Side-chain preferences of a minibinder directed at an ALG13-like protein

The target is a eumetazoan UDP-N-acetylglucosamine transferase subunit, ALG13-like, or possibly one domain of it. Its site is a largely helical surface of aliphatic and aromatic side chains, bordered by charged residues.

Target sequence: MKNIFVTVGTTEFDSLLNAVTSTKVLDHFVEKGYTHLTLQKGRGQFELSKENHKCLKIECFDYKDSIAGDMNEASLVISHAGAGSILETLSLWKPLIVVVNEELMDNHQFELASKMADEGYLFYCTCASLLETLQTKDLTQLKHKQPVDEKVFGNFLNEFVGIVSS

Starting 80-residue minibinder: SGGMFEILYIVLKFMPKEERERKLRKANELWPGSGDFFRFVIENPEHLDLLRELEEALMTGKVTSKEEVKEFIEELRRRQ

Predicted starting complex, target first:
Amino acid sequence: MKNIFVTVGTTEFDSLLNAVTSTKVLDHFVEKGYTHLTLQKGRGQFELSKENHKCLKIECFDYKDSIAGDMNEASLVISHAGAGSILETLSLWKPLIVVVNEELMDNHQFELASKMADEGYLFYCTCASLLETLQTKDLTQLKHKQPVDEKVFGNFLNEFVGIVSS
Amino acid sequence: SGGMFEILYIVLKFMPKEERERKLRKANELWPGSGDFFRFVIENPEHLDLLRELEEALMTGKVTSKEEVKEFIEELRRRQ
Repeated sequence: MKNIFVTVGTTEFDSLLNAVTSTKVLDHFVEKGYTHLTLQKGRGQFELSKENHKCLKIECFDYKDSIAGDMNEASLVISHAGAGSILETLSLWKPLIVVVNEELMDNHQFELASKMADEGYLFYCTCASLLETLQTKDLTQLKHKQPVDEKVFGNFLNEFVGIVSS
Repeated sequence: SGGMFEILYIVLKFMPKEERERKLRKANELWPGSGDFFRFVIENPEHLDLLRELEEALMTGKVTSKEEVKEFIEELRRRQ
């Protein structure tokens, strides 16, 4: 199974959900061998009009007690520019595309996404450039996990990440 | 390749100061000295390599307790 997890957290970003479920983007996901697309729509009004697209199973929810399972199962995360979502995704070293919402006034999210992209941790784009980003960016070029099996390091990291991302 | 402490540093640096300070105080409660250490590096970015030193010490088992982490942070800060 090869999964994509799309999240807007607990916010409203229907244009992202519309962009990732467009025919051209779904065709691209199938072409790349993805089999599952899971959408967290938050508090938006998005309604899934397609249950399947060729071999791609599409599911949608607004909220869960925990999305850790969805992130752990993902081969790609496509996320709004929320700092908590970015940190949670990168703490699992998942390939990450951040889609910035140009209608928001929060410059800190744009600055964060831009800085993280400059450092090679993620790619960022807009809804309008999402397909081009998917087609042209090589996810294997992103910085990736350092293998570590130290209990104290794991505890420090989990607790600090939990604090920062809350 | 990068490290998780650099990611934490970047996220903390780009959040609003009031929110950052709340989170650094909580970090100090769980891992004494840790929130103050990240604040120190945020305020003195020429010392970013100290975050790498702490991360490596934890990753390799050079420090293995909250007390040792606190002592190691104090040593890193004294060198500056």

The binder's first helix lies against target residues including Leu87, Trp93, Met116 and Val164, while later helices help cover the target's Phe153, Phe156 and Phe160. All structures and effects on binding are computed predictions, not measurements. Each variant is made from and compared with the template, the best design so far.

Phenylalanine in place of Met59, in the binder's fourth helix, gives a large predicted loss. Methionine touches the target's Val148 and Phe153, whereas the ring keeps only Phe153. The binder's Glu6 also loses its hydrogen bond to target Tyr121, suggesting a disturbance beyond the substituted position.

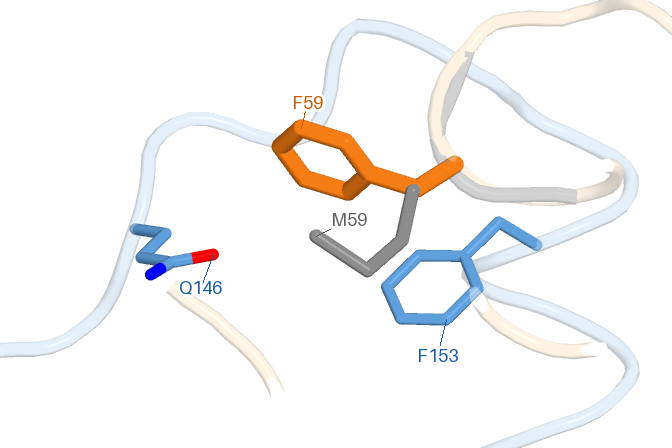
Phenylalanine in place of Met59 near target Gln146 and Phe153, with the old side chain gray, the new one orange and target residues blue. Throughout, dashed lines are the polar contacts of just the one model drawn; the discussion ignores those that don't recur across predictions.

With arginine in place of Lys66, in the fifth helix, the design ranks far lower. A marginal contact with target Glu159 becomes a salt bridge, but the binder's Met4 leaves target Ser91 and the hydrogen bond to target Tyr121 again disappears. These mixed changes do not readily explain so large a loss.

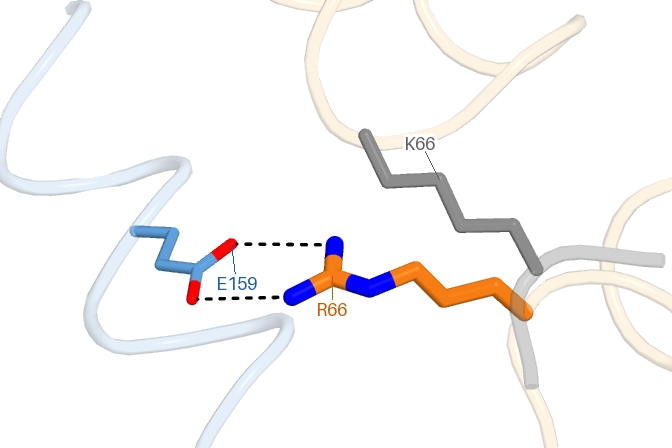
Arginine in place of Lys66, with target Glu159.

Glutamine in place of Met59 is predicted to bind much worse. The contact with target Phe153 survives while that with Val148 goes, perhaps because an amide is a poorer partner for valine than methionine is.

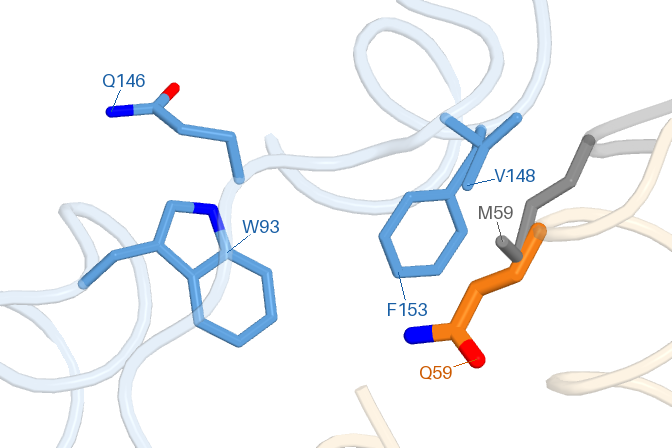
Glutamine in place of Met59, with target Trp93, Gln146, Val148 and Phe153.

Threonine in place of Phe38, in the third helix, ranks far below the template. The original ring rests against target Phe160, and the variant cannot be placed reliably on the target. A small polar side chain probably leaves this hydrophobic junction underfilled.

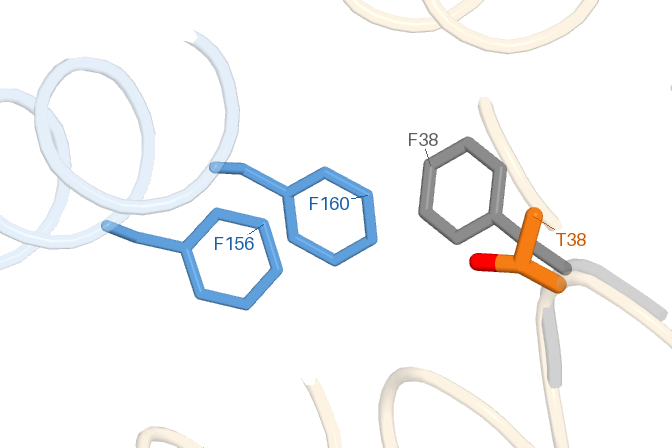
Threonine in place of Phe38, with target Phe156 and Phe160.

Alanine, leucine and tyrosine in place of Ser1, Gly2 and Phe5 together bring a large predicted loss. The first two positions have little contact with the target, but the first-helix Phe5 meets target Phe153 and Phe156. Burying a hydroxyl there could be costly, although the modelled complex is uncertain and no substitution can be singled out.

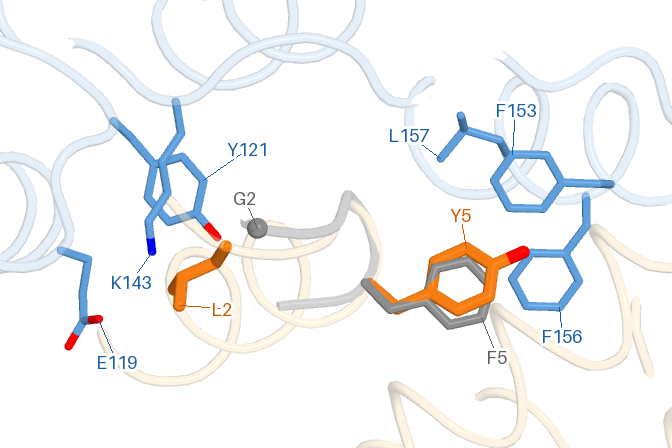
Tyrosine in place of Phe5 and leucine in place of Gly2, overlaid on the template's pose near target Tyr121, Lys143, Phe153 and Phe156.

A variant with serine in place of Pro16, lysine in place of Trp31 and methionine in place of Leu58 ranks much lower, with no dependable binding geometry. In the template, the loop residue Trp31 covers target Val152, Asn155 and Phe156 and hydrogen-bonds to Glu159. Binder Leu58 meets target Phe153 and Phe156, while binder Pro16 only grazes the site. Losing the indole is a plausible cause, but is not tested separately.

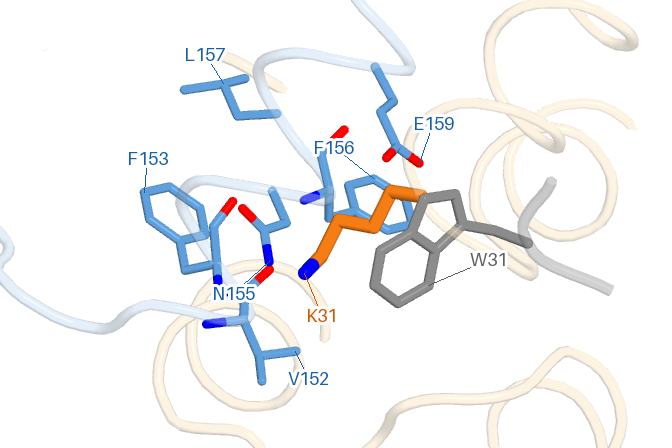
Lysine in place of Trp31, overlaid on the template's pose near target Val152, Asn155, Phe156 and Glu159.

Aspartate, tyrosine and phenylalanine in place of Glu6, Ile7 and Leu8 make predicted binding far worse. The binder shifts, and positions 6 and 7 lose their hold, including isoleucine's packing against target Leu90, Trp93, Met116 and Tyr121. The new Phe8 exchanges target Leu87 for Leu157. The larger rings may keep the first helix from seating as before.

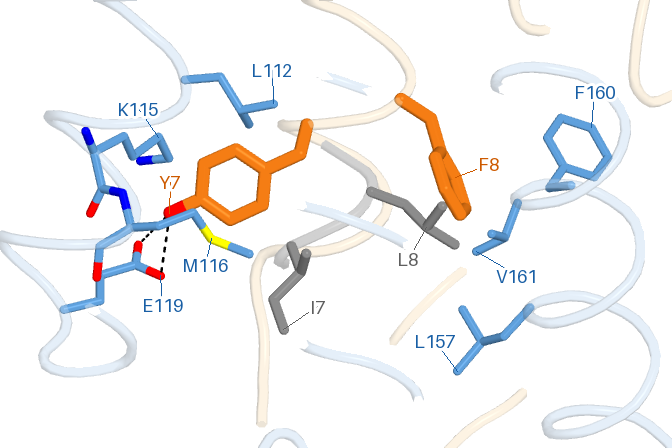
Tyrosine in place of Ile7 and phenylalanine in place of Leu8, with target Met116, Leu157, Phe160 and Val161.

Combining valine in place of Leu8, arginine in place of Phe38 and phenylalanine in place of Leu58 produces a large predicted loss. All three original residues touch the target's cluster of phenylalanines, and the variant has no well-defined placement. Altered bulk and a charge in hydrophobic surroundings may both contribute.

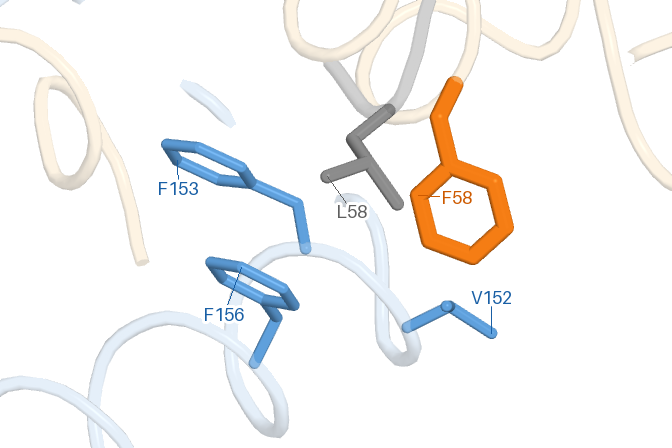
Phenylalanine in place of Leu58, overlaid on the template's pose near target Val152, Phe153 and Phe156.

Isoleucine in place of Phe5, serine in place of Lys13 and glutamine in place of Met59 together give a predicted gain, and this variant becomes the template. Isoleucine preserves the packing against target Phe153 and Phe156, and position 13 has no steady contact before or after. Glutamine gives up target Val148 but hydrogen-bonds to the backbone of target Pro147. Since the same glutamine alone ranks far lower, the gain appears to depend on one or both accompanying substitutions.

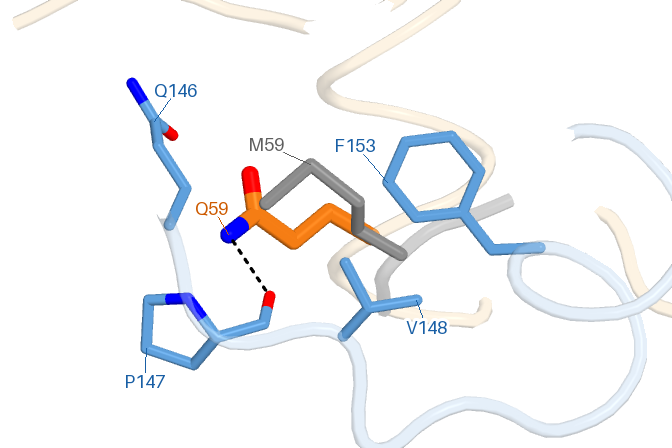
Glutamine in place of Met59, with target Gln146, Pro147, Val148 and Phe153.

Tyrosine in place of Ile10, in the first helix, is predicted to bind far worse. The side chain stays against target Lys115 but trades Met116 for Glu119, and the binder's Ile7 parts from target Trp93. The ring may be too bulky for the space that isoleucine fills.

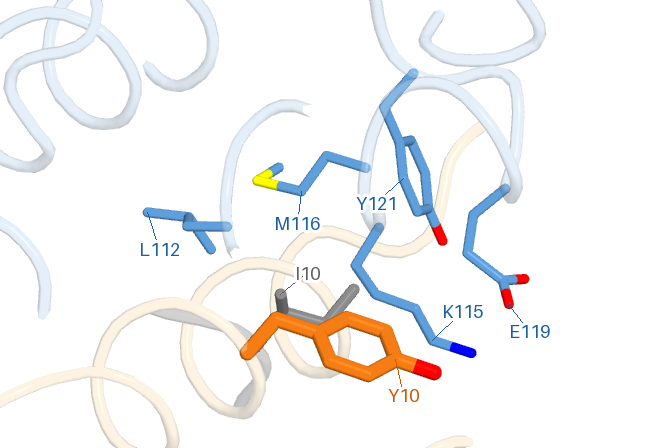
Tyrosine in place of Ile10, with target Lys115, Met116 and Glu119.

Methionine in place of Leu58, in the fourth helix, ranks higher and is carried into the template. It retains target Phe153 and Phe156 and also reaches Val152, probably because its longer, unbranched chain adapts to the surface. This suggests that the earlier loss involving this methionine arises from its companion substitutions or the different template.

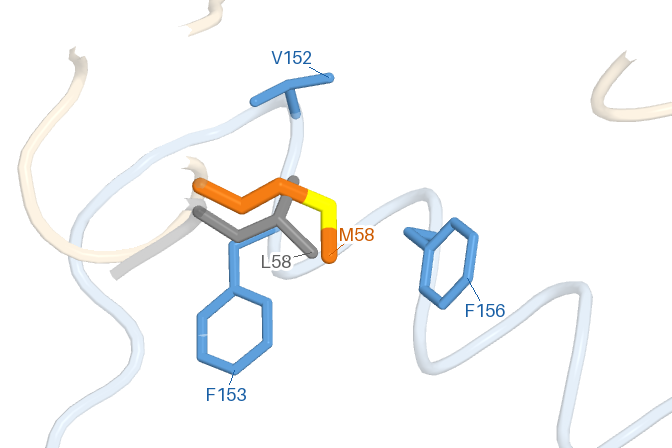
Methionine in place of Leu58, with target Val152, Phe153 and Phe156.

Leucine in place of Phe38 brings a large predicted loss. Both side chains touch target Phe160, and contacts elsewhere are both gained and lost, so the contacts offer no clear explanation. The size or flat face of the ring may matter beyond hydrophobicity alone.

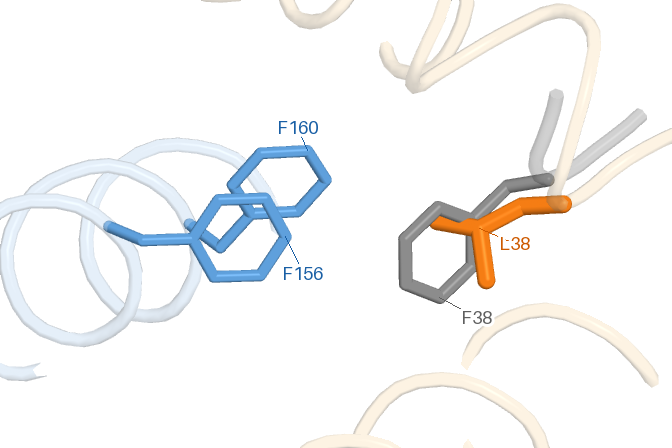
Leucine in place of Phe38, with target Phe156 and Phe160.

With aspartate in place of Leu12, in the first helix, the variant ranks much lower. Leucine lies against target Val164, whereas the variant's position on the target is uncertain. A carboxylate is probably costly to strip of water beside valine, and aspartate may also weaken the helix.

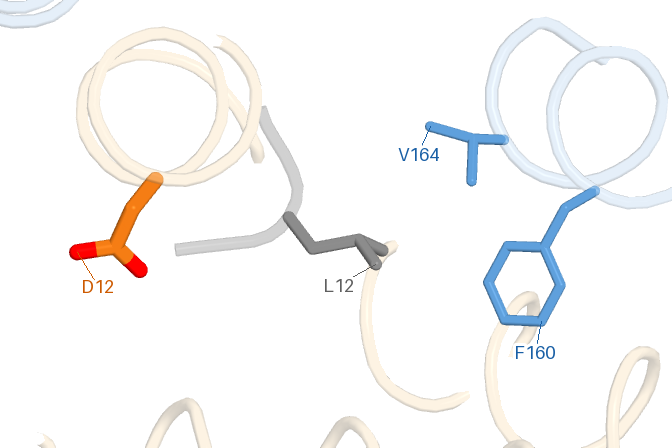
Aspartate in place of Leu12, overlaid on the template's pose near target Phe160 and Val164.

Threonine in place of Ile7 makes predicted binding much worse. Isoleucine sits among target Leu90, Trp93 and Tyr121, but threonine keeps no lasting contact, and the binder's neighbouring Glu6 loses its hydrogen bond to target Tyr121. The smaller, polar side chain seems unable to fill this hydrophobic patch.

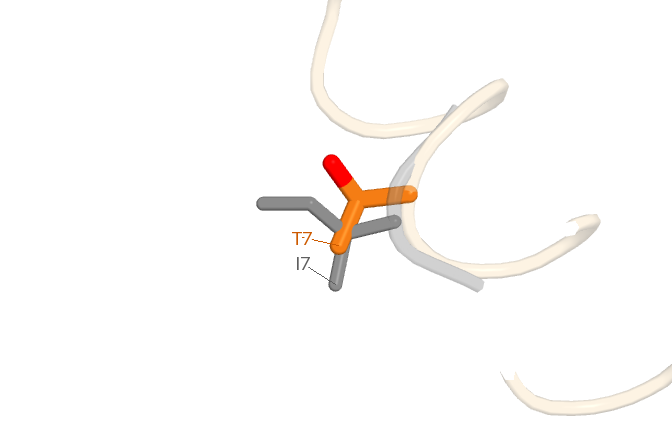
Threonine in place of Ile7, with no target residue near enough to be drawn.

Isoleucine in place of Phe38 ranks far below the template. It only brushes target Phe160, against which the ring rests, and binder Glu6 loses a salt bridge to target Lys143. Together with the threonine and leucine variants, this suggests that the position needs the bulk and shape of phenylalanine.

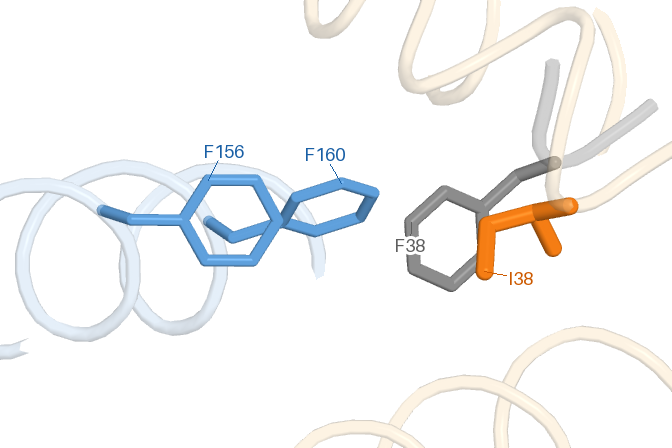
Isoleucine in place of Phe38, with target Phe156 and Phe160.

The best design overall carries Ile5, Ser13, Met58 and Gln59. It is predicted to bind far better than the starting design, through a confidently modelled interface.

Final sequence: SGGMIEILYIVLSFMPKEERERKLRKANELWPGSGDFFRFVIENPEHLDLLRELEEAMQTGKVTSKEEVKEFIEELRRRQ

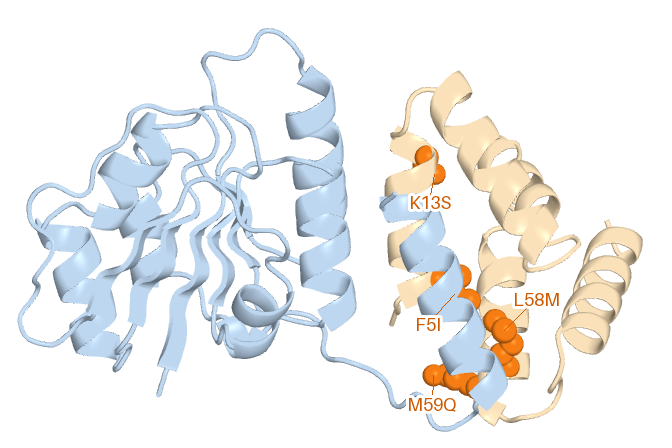
The whole final complex, with the target pale blue, the binder pale orange and the side chains that differ from the start as orange spheres.

The predictions favor a binder that covers the target's Phe153, Phe156 and Phe160 with closely fitted hydrophobic side chains: phenylalanine at position 38, flexible methionine at 58 and, on evidence from combined substitutions only, isoleucine at 5, leucine at 8 and tryptophan at 31. Along the first helix they favor aliphatic residues, with Ile7 against target Leu90, Trp93 and Tyr121, Ile10 against target Lys115 and Met116, and Leu12 against target Val164. Glutamine at 59 is favored only in the company of Ile5 and Ser13. They disfavor polar or charged side chains at 7, 12 and 38, aliphatic replacements for the ring at 38, aromatic rings at 10 and 59, and arginine at 66, whose modelled salt bridge is not enough to improve predicted binding.